Designing a minibinder against TnrA

How can a small helical protein cover a greasy patch while also satisfying the charges around its rim? That is the problem posed by this site on TnrA, an HTH-type transcriptional regulator from Bacillus subtilis. All structures and binding effects described here are computed, not measured.

The target sequence is: MTTEDHSYKDKKVISIGIVSELTGLSVRQIRYYEERKLIYPQRSSRGTRKYSFADVERLMDIANKREDGVQTAEILKDMRKKEQMLKNDPQVRKKMLEGQLNAHFRYKNR

The 83-residue starting binder is: PEEELREIEEALRRAEAEFDAYEAAGSGPLEAAESIMETVIEGFDRLGQLLDPDDPTYRYLMSRLERAFVRVVRLLMRFIRAQ

The predicted pose of the binder on its target:
């Protein structure tokens, strides 16, 4: 982690109750998506699952698709396909990185 | 650790006031909402390093941090959806 990447958005600090409140997903649904490897909570020293803001964002995306009537099997398929496309297309990854660097570079040059 | 806990509570109080001002204005820069989010998340992380979850002070500050977190996430999601 570099000094400029001190973002706490990836910190695993949020309880499952708060995740459930924000997403509208039940605890059982949240654990199901963990089991399917769509999110990666970290256990605290007391064994309690903790989530990051990034995990919440992914779960909100899932909840929105469910609200739109997309079935769970299709949600899982779409998210896995998206992950593989990002892995298999270096130009997509490169363009995303270049956009982030350009935004940071312009901010720092001021 | 008493000074560090005071710093967390003071940062939280400022974030809550800043959020109230943001809501009263009815809009504001996305960067302000993101700054509030970073303050709250840092509070979670620091509090977890300072106190045991069974500590009454932990429970008090954690509850306030969680409420602030919910507020700012809902605000940010309204921005994203309102595009």
């Amino acid at each position: 982690m570099t000094t400029e990447d001190h973002s706490y958005k990836d910190k695993k600090v949020i309880s499952i109750g708060i995740v459930s409140e924000l997403t509208g997903l039940s605890v059982r649904q949240i654990r199901y998506y963990e089991e399917r490897k769509l999110i990666y909570p970290q256990r605290s020293s007391r064994g309690t699952r903790k989530y990051s803001f990034a995990d919440v964002e992914r779960l909100m995306d899932i909840a929105n698709k469910r609200e739109d009537g997309v079935q769970t099997a299709e949600i899982l398929k779409d998210m896995r396909k998206k992950e593989q496309m990002l892995k298999n297309d270096p130009q997509v990854r490169k363009k995303m990185l270049e956009g982030q660097l350009n935004a940071h570079f312009r901010y720092k040059n001021r | 650790p008493e000074e560090e806990l005071r710093e967390i509570e003071e940062a939280l109080r400022r974030a809550e006031a800043e959020f109230d001002a943001y809501e009263a204005a009815g809009s504001g820069p996305l960067e302000a909402a993101e700054s509030i989010m970073e303050t709250v998340i840092e509070g979670f992380d620091r509090l977890g390093q300072l106190l045991d979850p069974d500590d009454p002070t932990y429970r008090y500050l954690m509850s306030r941090l969680e409420r602030a977190f919910v507020r700012v996430v809902r605000l940010l999601m309204r921005f994203i959806r309102a595009q």

The binder's third helix lays Phe69, Val70 and Val73 on a patch formed by target Ile14, Ile18, Leu22 and Phe53. Its second helix meets target Tyr8, Lys11 and Val13, and an acidic loop faces target Arg46. Each trial edits the parent, meaning the best design so far.

Is the D54Y, E66W, R81S variant predicted to bind more strongly than the parent?

Result: No, far more weakly. In the parent, Asp54 pairs with target Arg46, while Glu66 and Arg81 hydrogen-bond to target Ser15 and Asn64. The variant has no reliable pose, so the cost of replacing these polar side chains cannot be divided among them.

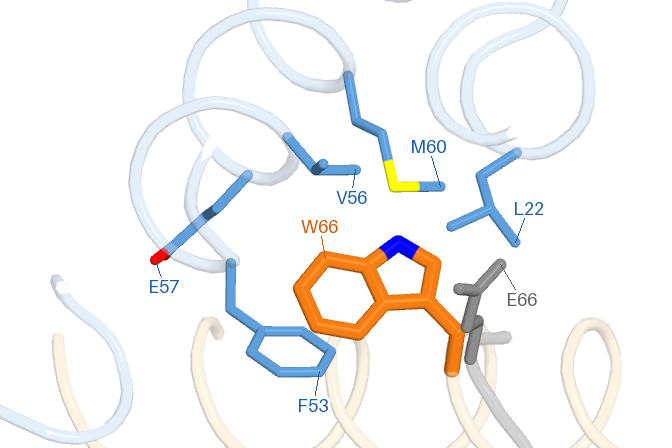
E66W near target Leu22, Phe53 and Met60, with the old binder laid onto the new pose, the old side chain gray, the new one orange and target residues blue. Dashes in these pictures mark polar contacts in a single prediction; the text goes by what most predictions agree on, which may be fewer bonds.

What do E42F, V70L and R74I do to the modelled strength of the complex?

Result: They weaken it greatly, leaving its geometry uncertain. Binder Glu42 only grazed target Tyr8, but Val70 sat against target Ile18, Glu21 and Leu22, and binder Arg74 paired with that glutamate. Leucine may crowd the patch, and isoleucine cannot form a salt bridge.

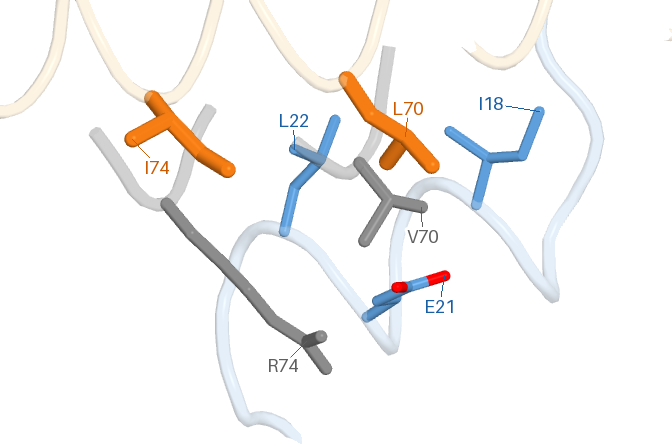
V70L and R74I beside target Ile18, Glu21 and Leu22.

Could F44L, F69V and R81L give the binder a tighter hold?

Result: No, the predicted hold stays similar, and the parent stands. Binder Leu44 still covers target Val13, but Val69 scarcely reaches the patch and Leu81 loses the hydrogen bond to target Asn64. New contacts with target Phe105 and Tyr107 may compensate.

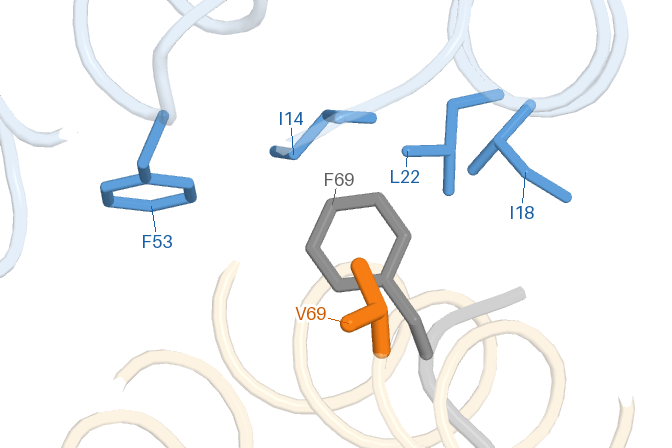
F69V beside target Ile14, Ile18, Leu22 and Phe53.

How does the I41E, V70R, V73I variant compare with the parent in predicted affinity?

Result: It falls far short and cannot be placed with confidence. Binder Ile41 lay against target Tyr8 and Lys11, and both valines touched target Leu22. Burying charges at 41 and 70 is a plausible cause, since charged groups give up their water reluctantly.

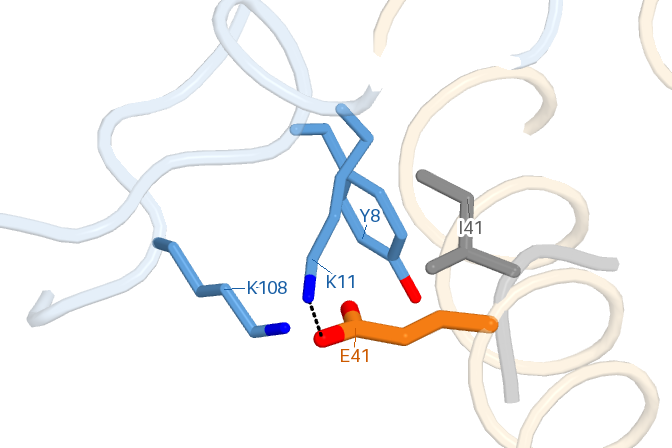
I41E near target Tyr8, Lys11 and Lys108, with the old binder overlaid on the new pose.

Is the M37T, E38R, P53E variant a stronger binder than the parent?

Result: Yes, it is predicted to be stronger and becomes the parent. In a shifted pose, binder Thr37 keeps the contact with target Phe53. Arg38, replacing a glutamate with no steady partner, reaches target Tyr8 and hydrogen-bonds to the backbone of target Asp5. Binder Glu53 rests on target Arg46, as proline did, and adds a salt bridge to target Lys50. Either set of new contacts could contribute.

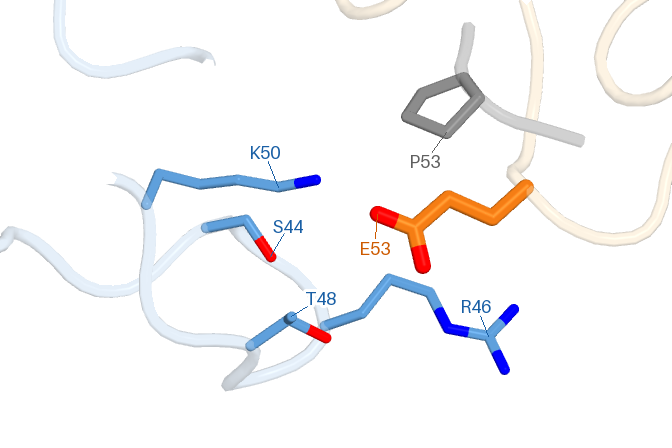
P53E beside target Ser44, Arg46, Thr48 and Lys50.

What do I41M and E66Y do to the computed strength of the complex?

Result: They weaken it severely, and no dependable pose emerges. Binder Ile41 fitted against target Tyr8, Lys11 and Phe53, and Glu66 against target Ile18. Flexible methionine or bulky tyrosine may disturb that fit.

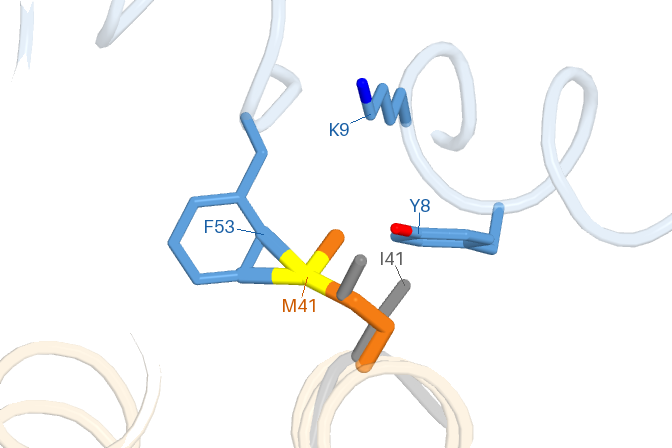
I41M near target Tyr8, Lys9 and Phe53, with the old binder overlaid on the new pose.

Could I80Y and Q83Y tighten the binder's hold?

Result: No, the modelled hold is similar, and neither edit is kept. Binder Tyr80 retains isoleucine's contact with target Phe105 but not Tyr107, while previously unengaged position 83 reaches target Lys82 and Leu101. The pose shifts, and losses such as the bridge from binder Asp52 to target Arg46 may cancel the gains.

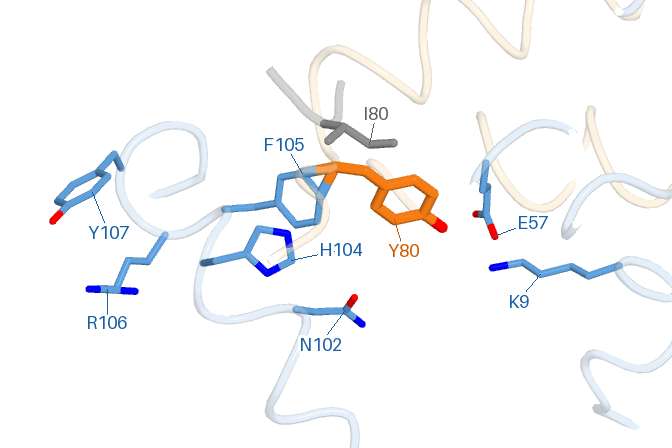
I80Y near target Lys9, Glu57, Phe105 and Tyr107.

How does the G48M, I80R variant compare in expected affinity?

Result: It outperforms the parent and replaces it. Binder Met48 reaches target Val13 and Lys50, where glycine offered no side chain. Arg80 trades packing against target Phe105 and Tyr107 for a salt bridge to target Glu57, despite the like charge of target Lys9 nearby. Binder Leu76 also settles onto target Phe53. Added packing and charge pairing may both help.

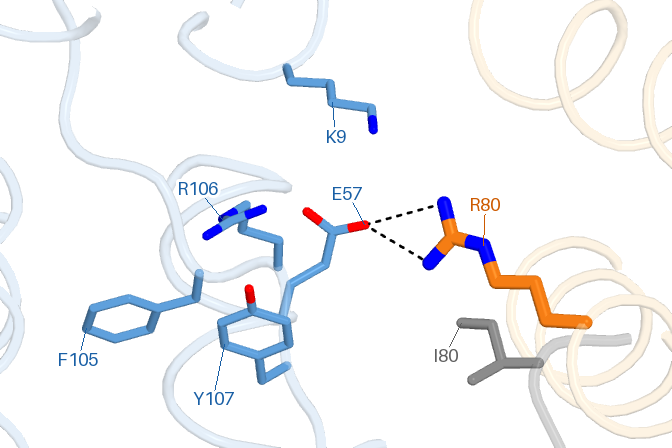
I80R near target Lys9, Glu57, Phe105 and Tyr107.

Is the F44M, E66D, R78A variant a stronger binder than the parent?

Result: No, it is predicted to be equivalent and is set aside. Binder Met44 still covers target Val13, and Asp66 keeps target Ile18 but loses the hydrogen bond to target Ser15. Ala78 gains contacts with target Lys108 and Asn109, perhaps balanced by the loss of binder Arg80's salt bridge.

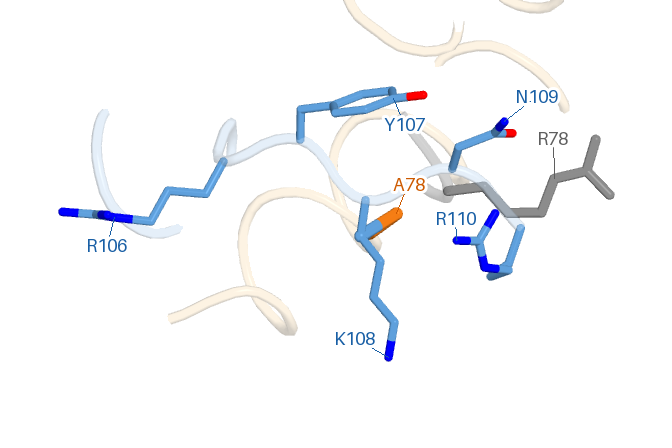
R78A beside target Tyr107, Lys108 and Asn109.

What do E66D and F79A do to the modelled strength of the complex?

Result: Nothing notable, so the parent stays. The shorter binder Asp66 again touches target Ile18 without bonding to target Ser15, suggesting that this bond is dispensable. Binder position 79 has no steady partner before or after.

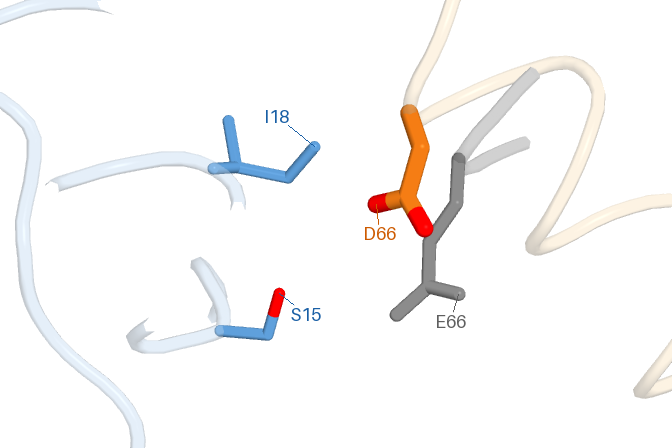
E66D beside target Ser15 and Ile18.

Could I41Y, V70D and M77G give a tighter hold?

Result: No, the predicted hold is far looser, with no trustworthy pose. Binder Ile41, Val70 and Met77 covered target residues including Tyr8, Leu22 and Met60, respectively. Added bulk, a buried charge and a helix-loosening glycine could each do harm.

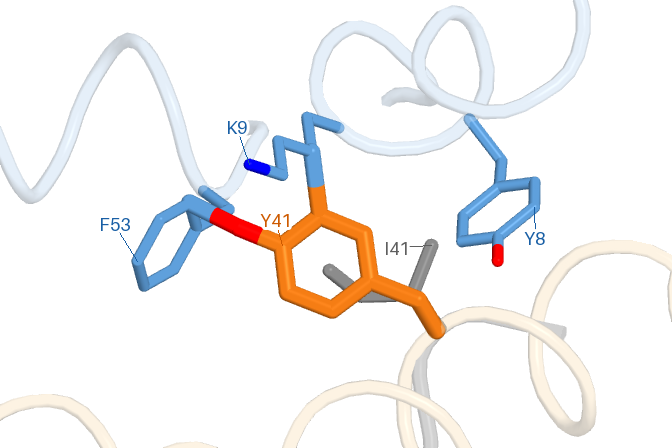
I41Y near target Tyr8, Lys9 and Phe53, with the old binder overlaid on the new pose.

How does the F44M, R46A, F69Y variant compare in computed affinity?

Result: It falls slightly short of the parent. Binder Met44 and Tyr69 keep their predecessors' partners, and binder position 46 has none either way. The added hydroxyl may suit the greasy patch poorly, though binder Thr37 and Ile41 also lose touch with target Phe53.

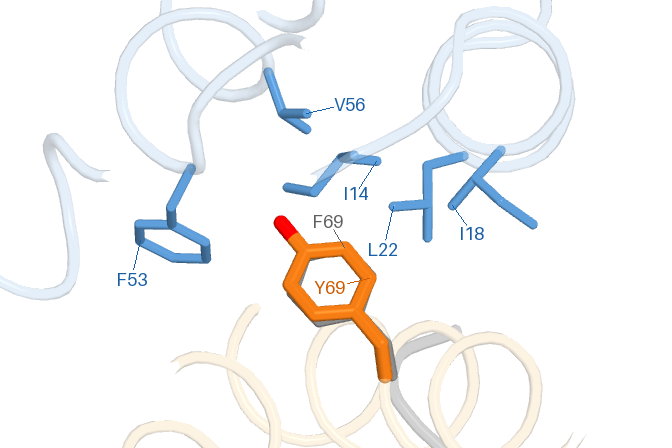
F69Y beside target Ile14, Ile18, Leu22 and Phe53.

Is the R67Y, F69R, R80Y variant expected to bind more strongly?

Result: No, much more weakly, and its placement is uncertain. Binder Arg67 and Arg80 paired with target Glu21 and Glu57, and tyrosines lack the charge to do so. Arginine at 69 also puts a charge where a ring covered the hydrophobic patch, which is probably costly.

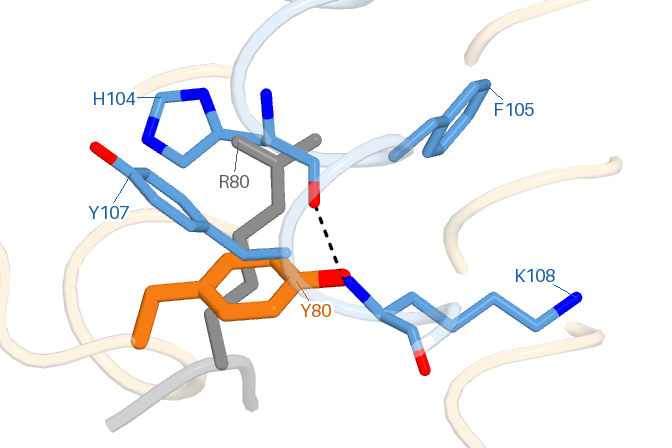
R80Y near target His104, Phe105 and Tyr107, with the old binder overlaid on the new pose.

What do D45Y, Y58E and R74I do to the predicted strength of the complex?

Result: They weaken it greatly, leaving no convincing pose. Binder Asp45 formed a salt bridge with target Lys11, whereas Tyr58 and Arg74 only brushed the target. Losing that bridge is one plausible cause, but R74I also appeared in an earlier steep decline.

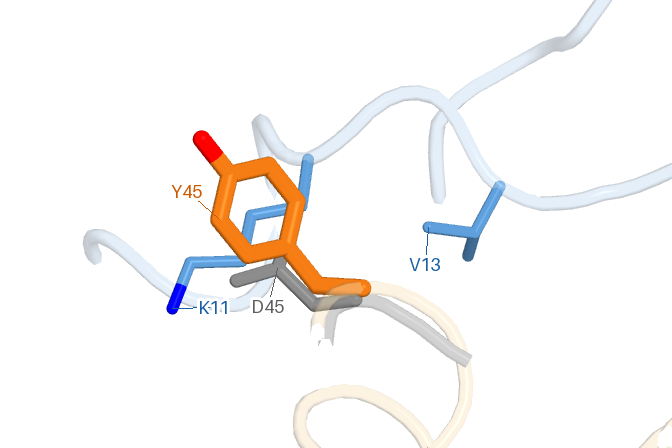
D45Y beside target Lys11 and Val13.

Could F44M and E66D tighten the hold?

Result: No, the modelled hold stays similar, and the parent remains. Binder Met44 and Asp66 preserve packing against target Val13 and Ile18, while the bond to target Ser15 goes. This pair fared the same with R78A included, so that edit's extra contacts apparently add little.

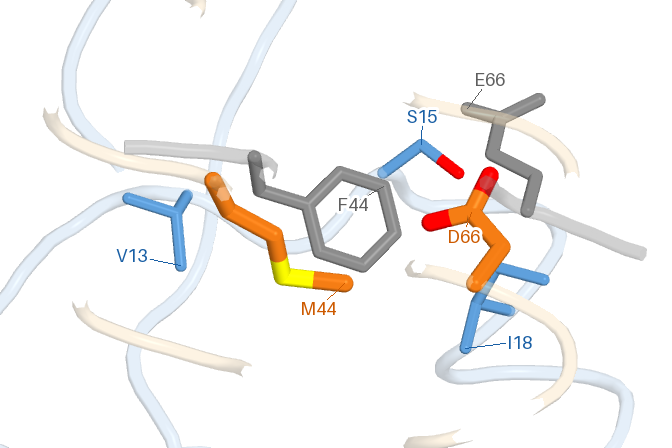
E66D and F44M beside target Val13, Ser15 and Ile18.

How does the R38F, F44I, R67H variant compare in predicted affinity?

Result: It matches the parent closely and is not carried forward. Binder Phe38 keeps target Tyr8 but loses the bond to target Asp5, and Ile44 still meets target Val13. His67 gives up the bridge to target Glu21, but binder Arg74 takes it over, possibly compensating.

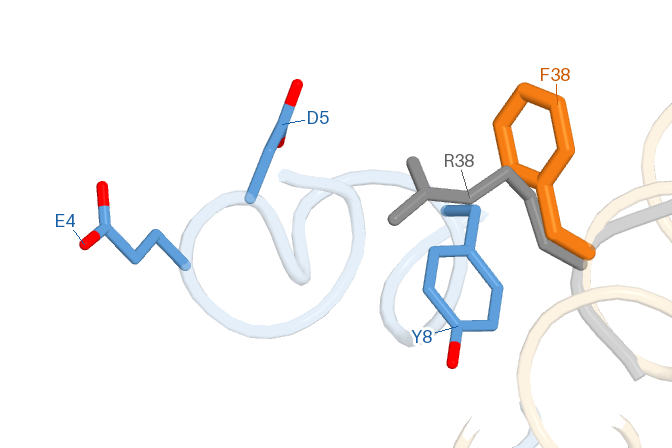
R38F beside target Glu4, Asp5 and Tyr8.

Is the E53I, M77I variant a stronger binder than the parent?

Result: No, it is predicted to be weaker. Binder positions 53 and 77 still touch target Arg46 and Met60, so their contacts do not explain the drop. Isoleucine may suit the basic surroundings of 53 less well than glutamate, and binder Leu76 also leaves target Phe53.

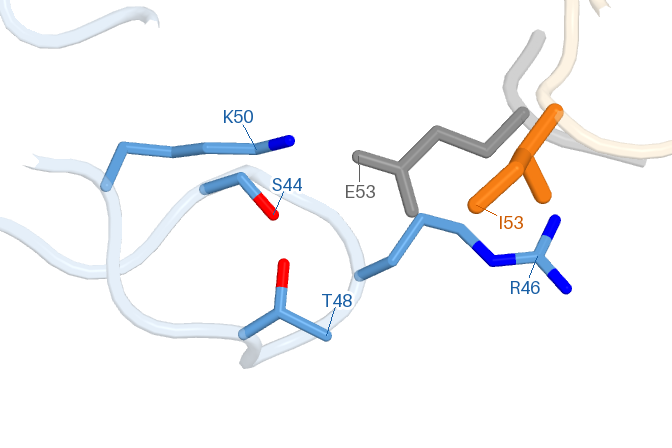
E53I beside target Ser44, Arg46, Thr48 and Lys50.

What do G28A, F44M and F79A do to the computed strength of the complex?

Result: They strengthen it slightly and are kept. Binder Met44 covers target Val13 as phenylalanine did, positions 28 and 79 have no steady partners, and binder Arg67 loses its bridge to target Glu21. These contacts do not account for the gain, although alanine in place of glycine might steady the loop.

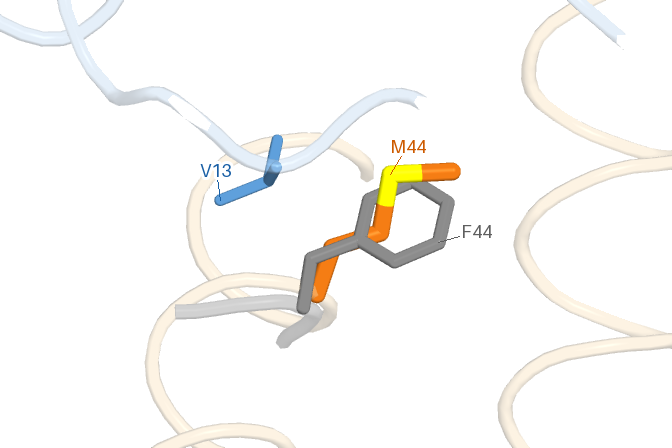
F44M beside target Val13.

The best design of the series carries G28A, M37T, E38R, F44M, G48M, P53E, F79A and I80R. It has a confidently modelled interface and is predicted to bind far better than the start.

Its sequence is: PEEELREIEEALRRAEAEFDAYEAAGSAPLEAAESITRTVIEGMDRLMQLLDEDDPTYRYLMSRLERAFVRVVRLLMRARRAQ

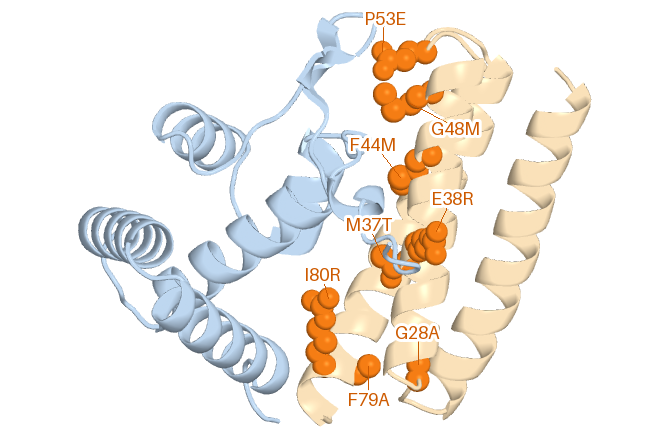
The whole final complex, with the target pale blue, the binder pale orange and side chains that differ from the start as orange spheres.

What, then, does this target want? The predictions favor a nonpolar centre, with binder Phe69, Val70, Val73, Leu76 and Met77 covering target Ile14, Ile18, Leu22, Phe53 and Met60, and binder Ile41 against target Tyr8, Lys11 and Phe53. Over target Val13, they favor methionine at binder position 48 and accept phenylalanine, leucine, isoleucine or methionine at 44. Arginine or phenylalanine at binder position 38 can cover target Tyr8.

At the rim they favor complementary charges: binder Asp45 for target Lys11, acids at binder positions 52 to 54 for target Arg46 and Lys50, and binder Arg80 for target Glu57. Either acid serves at binder position 66.

The predictions disfavor binders with charges at 41, 69 or 70, replacements for Ile41 or Val70, large aromatics at 66, or isoleucine at 74. Extra contacts with the target's C-terminal tail bring no net predicted gain. Because the edits come in groups, these preferences describe combinations more securely than any single residue.